# Mutating a nanobody against IscA

The target is the Fe-S cluster assembly iron-binding protein IscA from Acidaminobacter.

Target sequence: MLRVETNPETLVEIAKVVEAQEGPKNVRIFVAGYACSGPSLGLALDDVKEADFSHKQGEINFVMDKELFENLGDIKVEFVGNGYLVQPVEQAEGGCGSCSGCGH

Starting nanobody, numbered sequentially rather than by an antibody scheme: QVQLQESGGGLVQPGGSLRLSCAASGSISGDFSVGWYRQAPGKQREQVATIKRGGLLYYADSVKGRFTISRDNAKNTVYLQMNSLKPEDTAVYYCNAELRRGSRKISDSWGQGTQVTVSS

Here is the predicted structure of the unmutated complex.
Amino acid sequence: MLRVETNPETLVEIAKVVEAQEGPKNVRIFVAGYACSGPSLGLALDDVKEADFSHKQGEINFVMDKELFENLGDIKVEFVGNGYLVQPVEQAEGGCGSCSGCGH
Amino acid sequence: QVQLQESGGGLVQPGGSLRLSCAASGSISGDFSVGWYRQAPGKQREQVATIKRGGLLYYADSVKGRFTISRDNAKNTVYLQMNSLKPEDTAVYYCNAELRRGSRKISDSWGQGTQVTVSS
Repeated sequence: MLRVETNPETLVEIAKVVEAQEGPKNVRIFVAGYACSGPSLGLALDDVKEADFSHKQGEINFVMDKELFENLGDIKVEFVGNGYLVQPVEQAEGGCGSCSGCGH
Repeated sequence: QVQLQESGGGLVQPGGSLRLSCAASGSISGDFSVGWYRQAPGKQREQVATIKRGGLLYYADSVKGRFTISRDNAKNTVYLQMNSLKPEDTAVYYCNAELRRGSRKISDSWGQGTQVTVSS
């Protein structure tokens, strides 16, 4: 089952965006791109699809492709002042090993 | 006010790809909502893809799975990668950047537009 590790402050920030947008209200965790340490995850507003796991946390319904979740495991979502940090919980536990120069 | 300049439009066959770029005169990361809108002849301008405040993404249903929006903060540039283009994607594509502080809109900037034409 999809499990998202997050905090109340992050949920409030997401709710602000969801409330302002007409259309789908679900927050999809997806592969946004690639860094030298592997795929980078992001958040998007989307509908729930048959291939998704979903998990409601507070007022926010997170969705994620089943196969992607099975590959990555539980996801941490955290608002860090100027954006969202989205990463597998196991990667977050391993500390900051990411390549700082990959983004240019 | 941030100034925006689009590029990358053109004529392409159905199934083809284009990458649009939007260069900003200043930082558009963080609190900005930045994205792409389009207007086809005789139709109202519609939202295509947006990076919302904080980086949360939105895509119109008509482009999901085919278009990808991204941002390079070091270059103050927003991109729209358009794959599997269809004749229905023919429109003028506009870049937009909106800055808000709480509920108050501080700025709302638009580029001049770039034409994308998809025809056989």

Every structure and binding effect described here is computed, and none is measured.

1. Q: Would L56Y hurt how this binder sticks to the target? A: Yes, it's predicted to hurt. Leu56, in the binder's CDR2, lies against the target's Val17, Leu43, Ala44 and Leu45. With tyrosine there, the complex cannot be modelled reliably, perhaps because a large ring with a polar tip fits this hydrophobic patch poorly. The starting design remains the template, the best so far and the basis for the next trial.

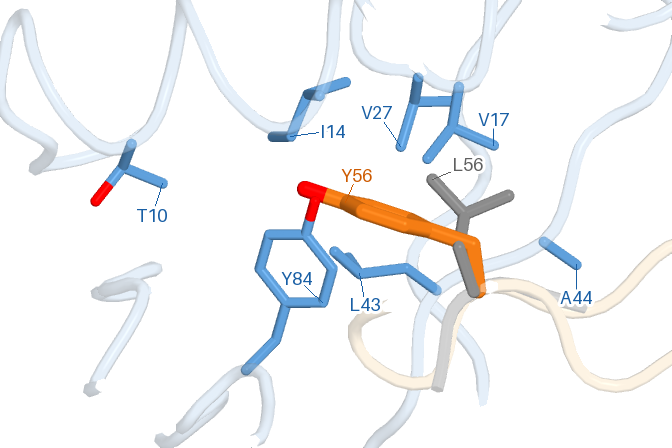
L56Y laid onto the earlier design's pose near target Val17, Leu43 and Ala44, with the old side chain gray, the new one orange and target residues blue. Only one of the repeated predictions is pictured each time, with dashes for its possible hydrogen bonds; the text counts only contacts that most of the models share.

2. Q: Can you tell whether G30S and S103L together damage the interface? A: They likely benefit binding. In CDR1, Gly30 only grazes the target's Asn82, while serine rests against it. In CDR3, Ser103 has no lasting contact, while leucine reaches the target's Ala20, a natural partner for a nonpolar side chain. This trial cannot divide the credit, and both mutations enter the template.

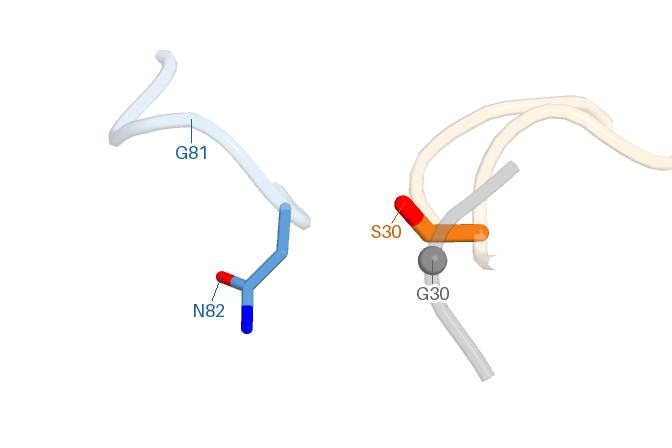
G30S beside target Gly81 and Asn82.

3. Q: Gain, loss or no change from R53F? A: A predicted loss. In the starting model, Arg53 of CDR2 forms a salt bridge with the target's Glu13, though it also sits near the like-charged Lys16. Phenylalanine leans on target Lys16 and Val17 but carries no charge. The new nonpolar contact apparently cannot replace what arginine offers near Glu13, so Arg53 stays.

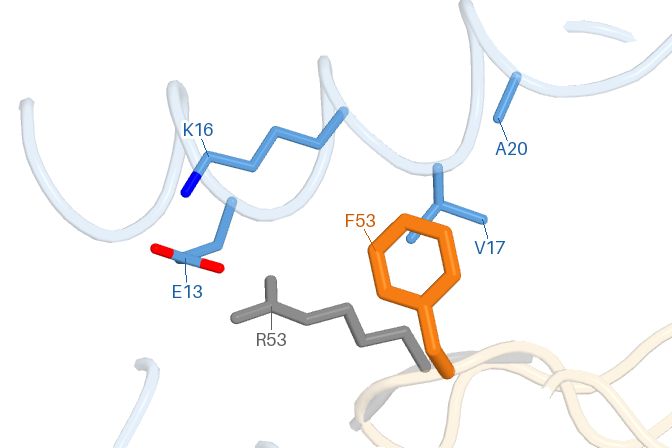
R53F among target Glu13, Lys16, Val17 and Ala20.

4. Q: What happens to binding in the L103Y variant? A: It likely stays about where it is. The binder's Leu103 touches target Ala20, whereas tyrosine lies along target Glu19 and hydrogen-bonds to it. One contact seems to be traded for another of similar worth, and the template keeps leucine.

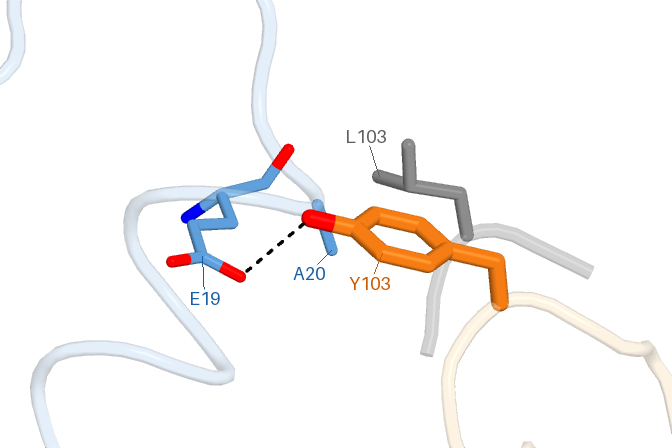
L103Y beside target Glu19 and Ala20.

5. Q: Would K52E weaken the binder's hold? A: Yes, it's predicted to. Lys52 in CDR2 touches the target's Val17 and hydrogen-bonds to its Gln21. Glutamate does both as well, so the contacts do not explain the drop. A negative charge may be unwelcome beside a target helix that already carries Glu13. Lys52 is retained.

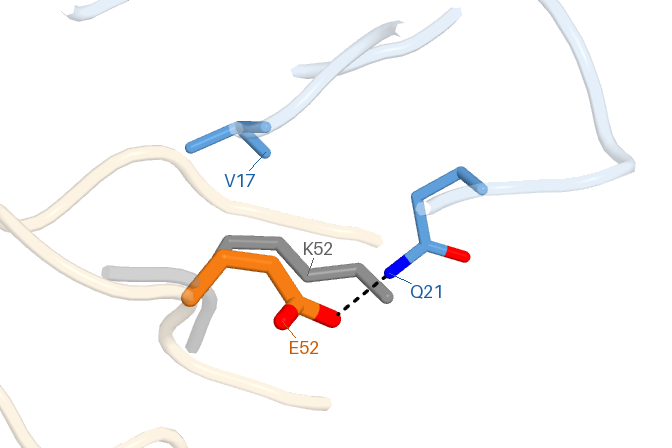
K52E with target Val17 and Gln21.

6. Q: Could you say whether L57F damages the interface? A: It likely benefits binding instead. Residue 57 of CDR2 makes backbone hydrogen bonds with the target's Leu43 and Leu45, much as neighbouring β-strands pair, and its side chain covers target Phe30 and Ala44. Phenylalanine preserves all this, and the binder's Leu56 now also meets target Tyr84. The broad ring plausibly covers Phe30 better and helps seat the loop. L57F joins the template.

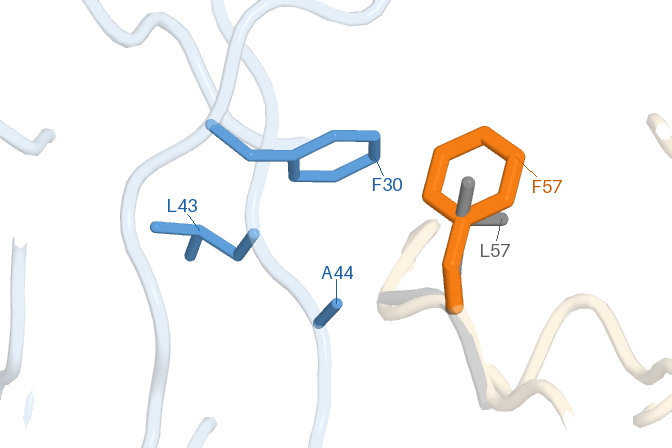
L57F with target Phe30, Leu43 and Ala44.

7. Q: Gain, loss or no change from F57M? A: A loss is expected. Methionine keeps the backbone bonds to target Leu43 and Leu45 and still touches Phe30 and Ala44, but the binder's Leu56 loses target Tyr84. A flexible chain seems a poorer match here than a flat, rigid ring, even though both are hydrophobic. Phe57 stays.

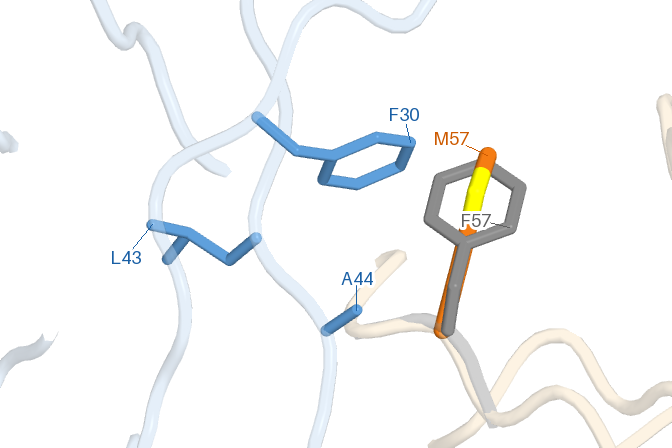
F57M with target Phe30, Leu43 and Ala44.

8. Q: What happens to binding in the K52D variant? A: It likely falls sharply. The binder's Lys52 reaches target Val17 and Gln21, but aspartate leaves no trustworthy model of the complex. It has the same charge as the glutamate of trial 5 on a shorter chain, which may bring that charge closer to nonpolar surface while offering Val17 less cover. The template is unchanged.

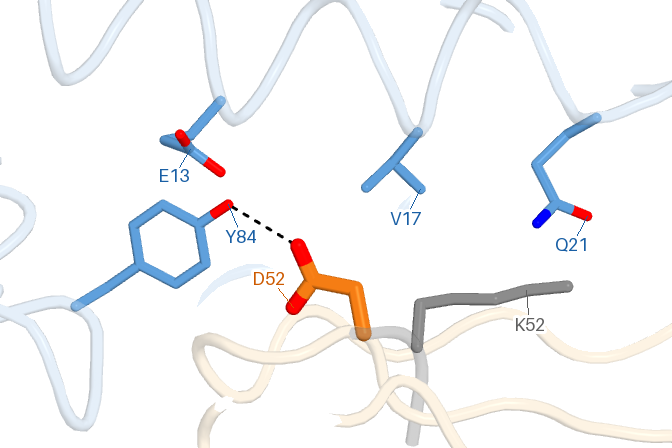
K52D near target Glu13, Val17, Gln21 and Tyr84.

9. Q: Would R53T together with R100P hurt how the binder sticks? A: Yes, the pair is predicted to hurt. In the current template, Arg53 rests on target Val17, which threonine only brushes. In CDR3, proline meets target Ala20 more fully than Arg100 does, and the binder's Arg101 gains a backbone hydrogen bond to that alanine. However, binder Ser30 leaves target Asn82, Leu103 leaves Ala20, and Lys52 loses its hydrogen bond to Gln21. These scattered losses suggest that the loops shift, though neither mutation can be singled out. Both are dropped.

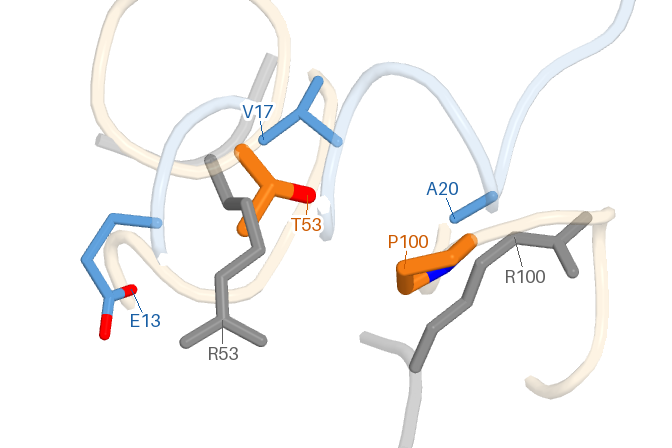
R53T and R100P with target Glu13, Val17 and Ala20.

10. Q: Can you tell whether G54Y with G55L damages the interface? A: Yes, binding likely suffers. These CDR2 glycines skim the target, Gly54 near Phe79, Asn82, Gly83 and Tyr84, and Gly55 near Leu43 and Tyr84. Tyrosine makes fuller contact with Phe79, Asn82 and Tyr84, while leucine only grazes Leu43. Elsewhere, the binder's Asp61 gains a salt bridge with target Lys49 and its Arg53 moves away from target Lys16, but its Ser30 loses target Asn82. The contacts do not readily explain the result. Glycine allows backbone angles that other residues resist, so the loop may need one or both. The glycines stay.

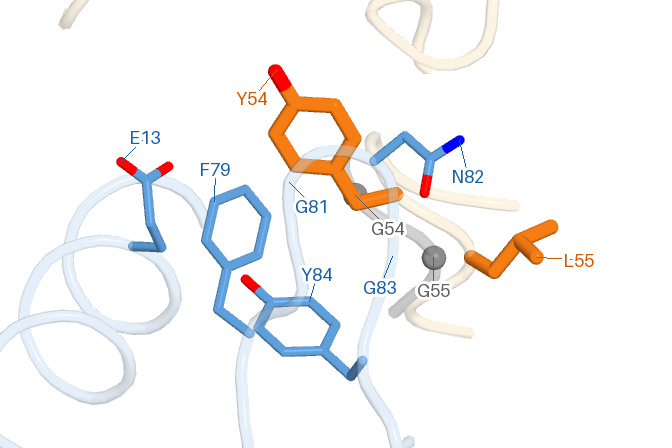
G54Y and G55L near target Phe79, Asn82, Gly83 and Tyr84.

11. Q: Gain, loss or no change from S30N plus F57V? A: A computed loss. Asparagine keeps the contact that binder Ser30 has with target Asn82 and adds a hydrogen bond to its backbone. Valine keeps the backbone pairing of binder Phe57 and still touches target Phe30 and Ala44. The binder's Gln47 and Lys52 gain contacts with target Gln21, but its Leu56 again loses target Tyr84. That echo of F57M points toward the missing ring, although the two mutations are not separated. Neither is kept.

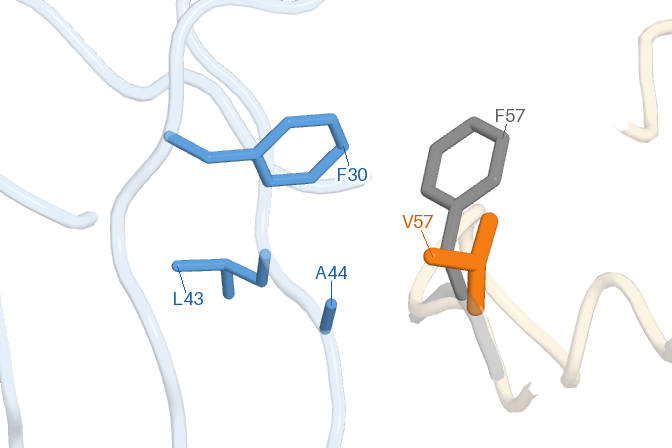
F57V with target Phe30, Leu43 and Ala44.

12. Q: What happens to binding in the R53E variant? A: It likely goes down. Glutamate still touches target Val17 and removes the like-charge encounter between binder Arg53 and target Lys16, which might look helpful. But target Glu13 is also close, and may repel it. Every variant lacking Arg53 has been predicted to do worse, which suggests that a long, positive side chain suits this spot. Arginine remains.

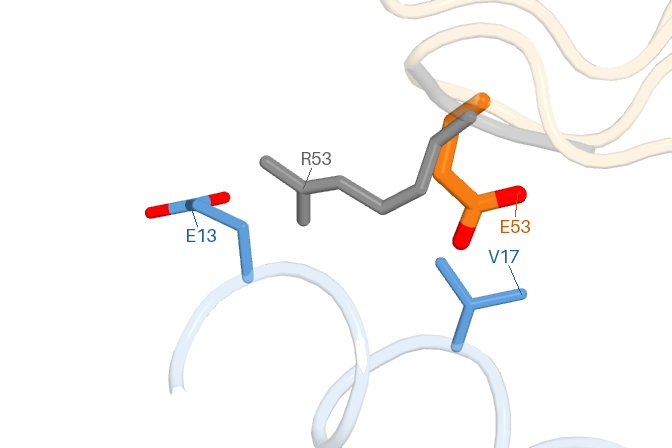
R53E beside target Glu13 and Val17.

13. Q: Would L56I hurt the binder's grip? A: No, it's predicted to help, actually. The binder's Leu56 touches target Val17, Leu43, Leu45 and Tyr84. Isoleucine keeps these and adds Ile14 and Ala44, while binder Lys52 gains contact with target Leu45. The two side chains are the same size, so shape is the probable cause: branching nearer the backbone seems to fill the pocket between the target's helix and strands more snugly. L56I goes into the template.

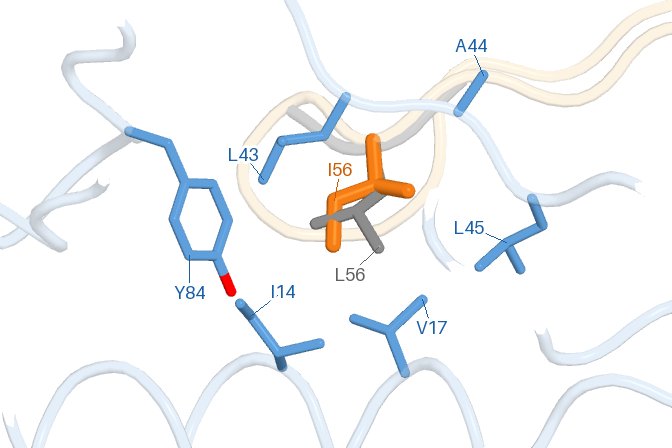
L56I among target Ile14, Val17, Leu43, Ala44, Leu45 and Tyr84.

14. Q: Could you say whether S30G damages the interface? A: Binding likely holds. Returning binder residue 30 to glycine gives up the contact with target Asn82 at no evident cost. This hints that S103L supplied the gain in trial 2, though the template has changed since then. Ser30 is left in place.

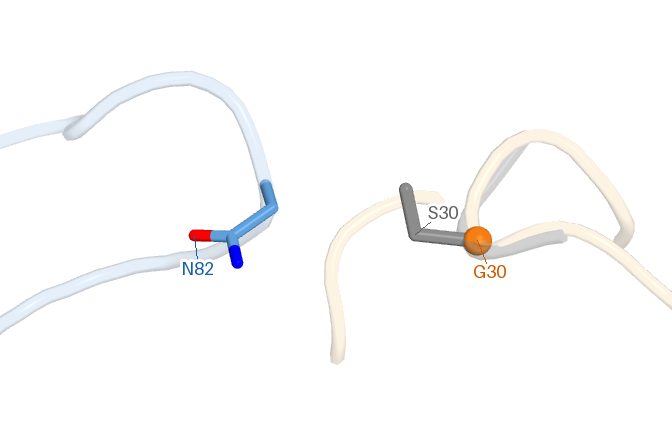
S30G beside target Asn82.

15. Q: Gain, loss or no change from K52Y? A: A predicted gain. The binder's Lys52 touches target Val17 and Leu45 and hydrogen-bonds to Gln21. Tyrosine gives up that bond but lies against all of these residues, and binder Arg53 is no longer close to target Lys16. Taken with the acidic variants, this suggests that position 52 profits more from covering nonpolar surface than from a charge or that hydrogen bond. K52Y is carried forward.

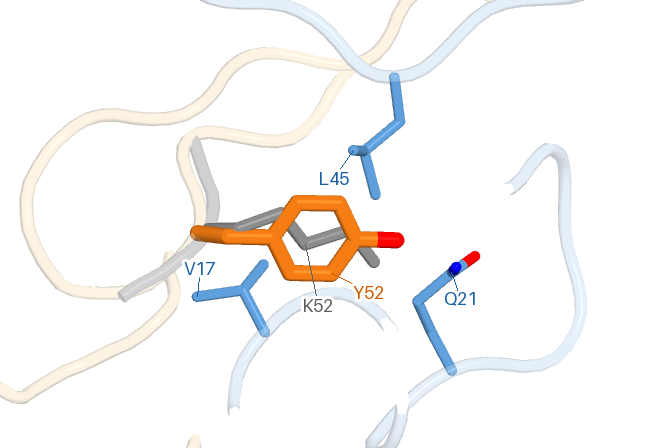
K52Y with target Val17, Gln21 and Leu45.

16. Q: What happens to binding in the I56M variant? A: It likely drops. Methionine touches the same target residues as binder Ile56, namely Ile14, Val17, Leu43, Ala44, Leu45 and Tyr84, so the contacts alone give no explanation. An unbranched chain may fit less tightly and lose more freedom on binding. Ile56 stays.

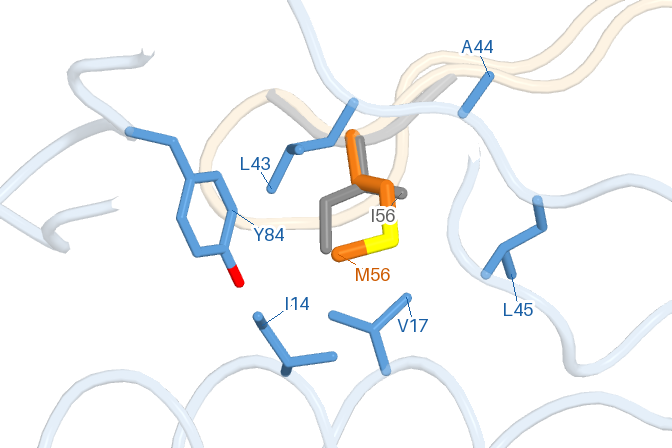
I56M among target Ile14, Val17, Leu43, Ala44, Leu45 and Tyr84.

17. Q: Would D108E hurt how this binder sticks? A: No, it likely has no real effect. Neither acid makes a lasting contact with the target from this CDR3 position, and the charge is unchanged. The template keeps Asp108.

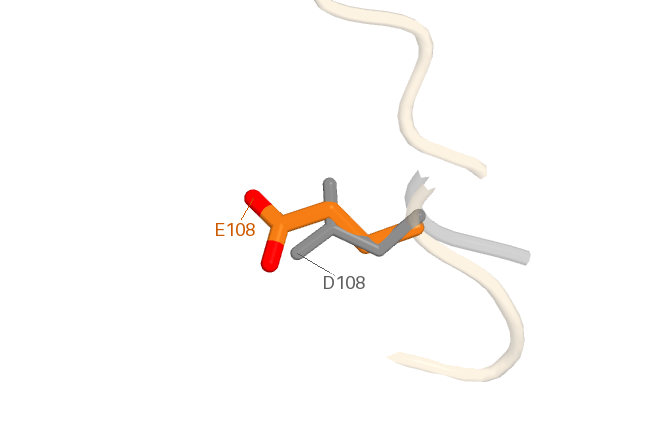
D108E, with no target residue close enough to be drawn.

The best design overall is the template from trial 15, carrying G30S, K52Y, L56I, L57F and S103L. It is predicted to bind far better than the starting nanobody, and its interface is modelled with confidence.

Final sequence: QVQLQESGGGLVQPGGSLRLSCAASGSISSDFSVGWYRQAPGKQREQVATIYRGGIFYYADSVKGRFTISRDNAKNTVYLQMNSLKPEDTAVYYCNAELRRGLRKISDSWGQGTQVTVSS

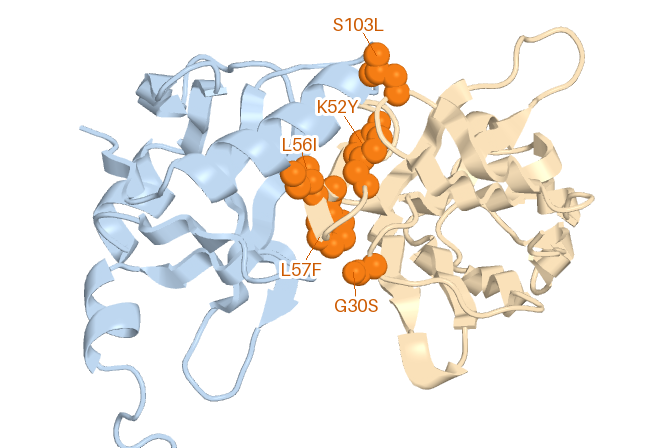
The whole final complex, with the target pale blue, the binder pale orange and the side chains that differ from the start shown as orange spheres.

The predictions favor a binder whose CDR2 pairs its backbone with the target's Leu43 and Leu45 and covers the surrounding nonpolar surface with well-shaped side chains. At binder position 56 they favor compact, β-branched isoleucine in the pocket lined by target Ile14, Val17, Leu43, Ala44, Leu45 and Tyr84. At 57 they favor an aromatic ring over target Phe30 and Ala44, and at 52 a tyrosine across target Val17, Gln21 and Leu45. Arginine is preferred at 53, against target Val17, even though its early salt bridge with Glu13 is absent from the final model.

Around this core, binder Tyr58 touches target Pro24, Arg100 touches Ala20, and framework Lys64 forms a salt bridge with Asp46. Binder positions 30 and 108 appear tolerant of the small changes tried. Leucine and tyrosine score alike at 103, and Leu103 is not among the final model's steady contacts.

The predictions disfavor acids at binder positions 52 and 53, phenylalanine at 53, tyrosine or methionine at 56, giving up the ring at 57, and replacing both glycines at 54 and 55 with bulky residues. On this target, they reward close nonpolar fit more consistently than added hydrogen bonds or salt bridges.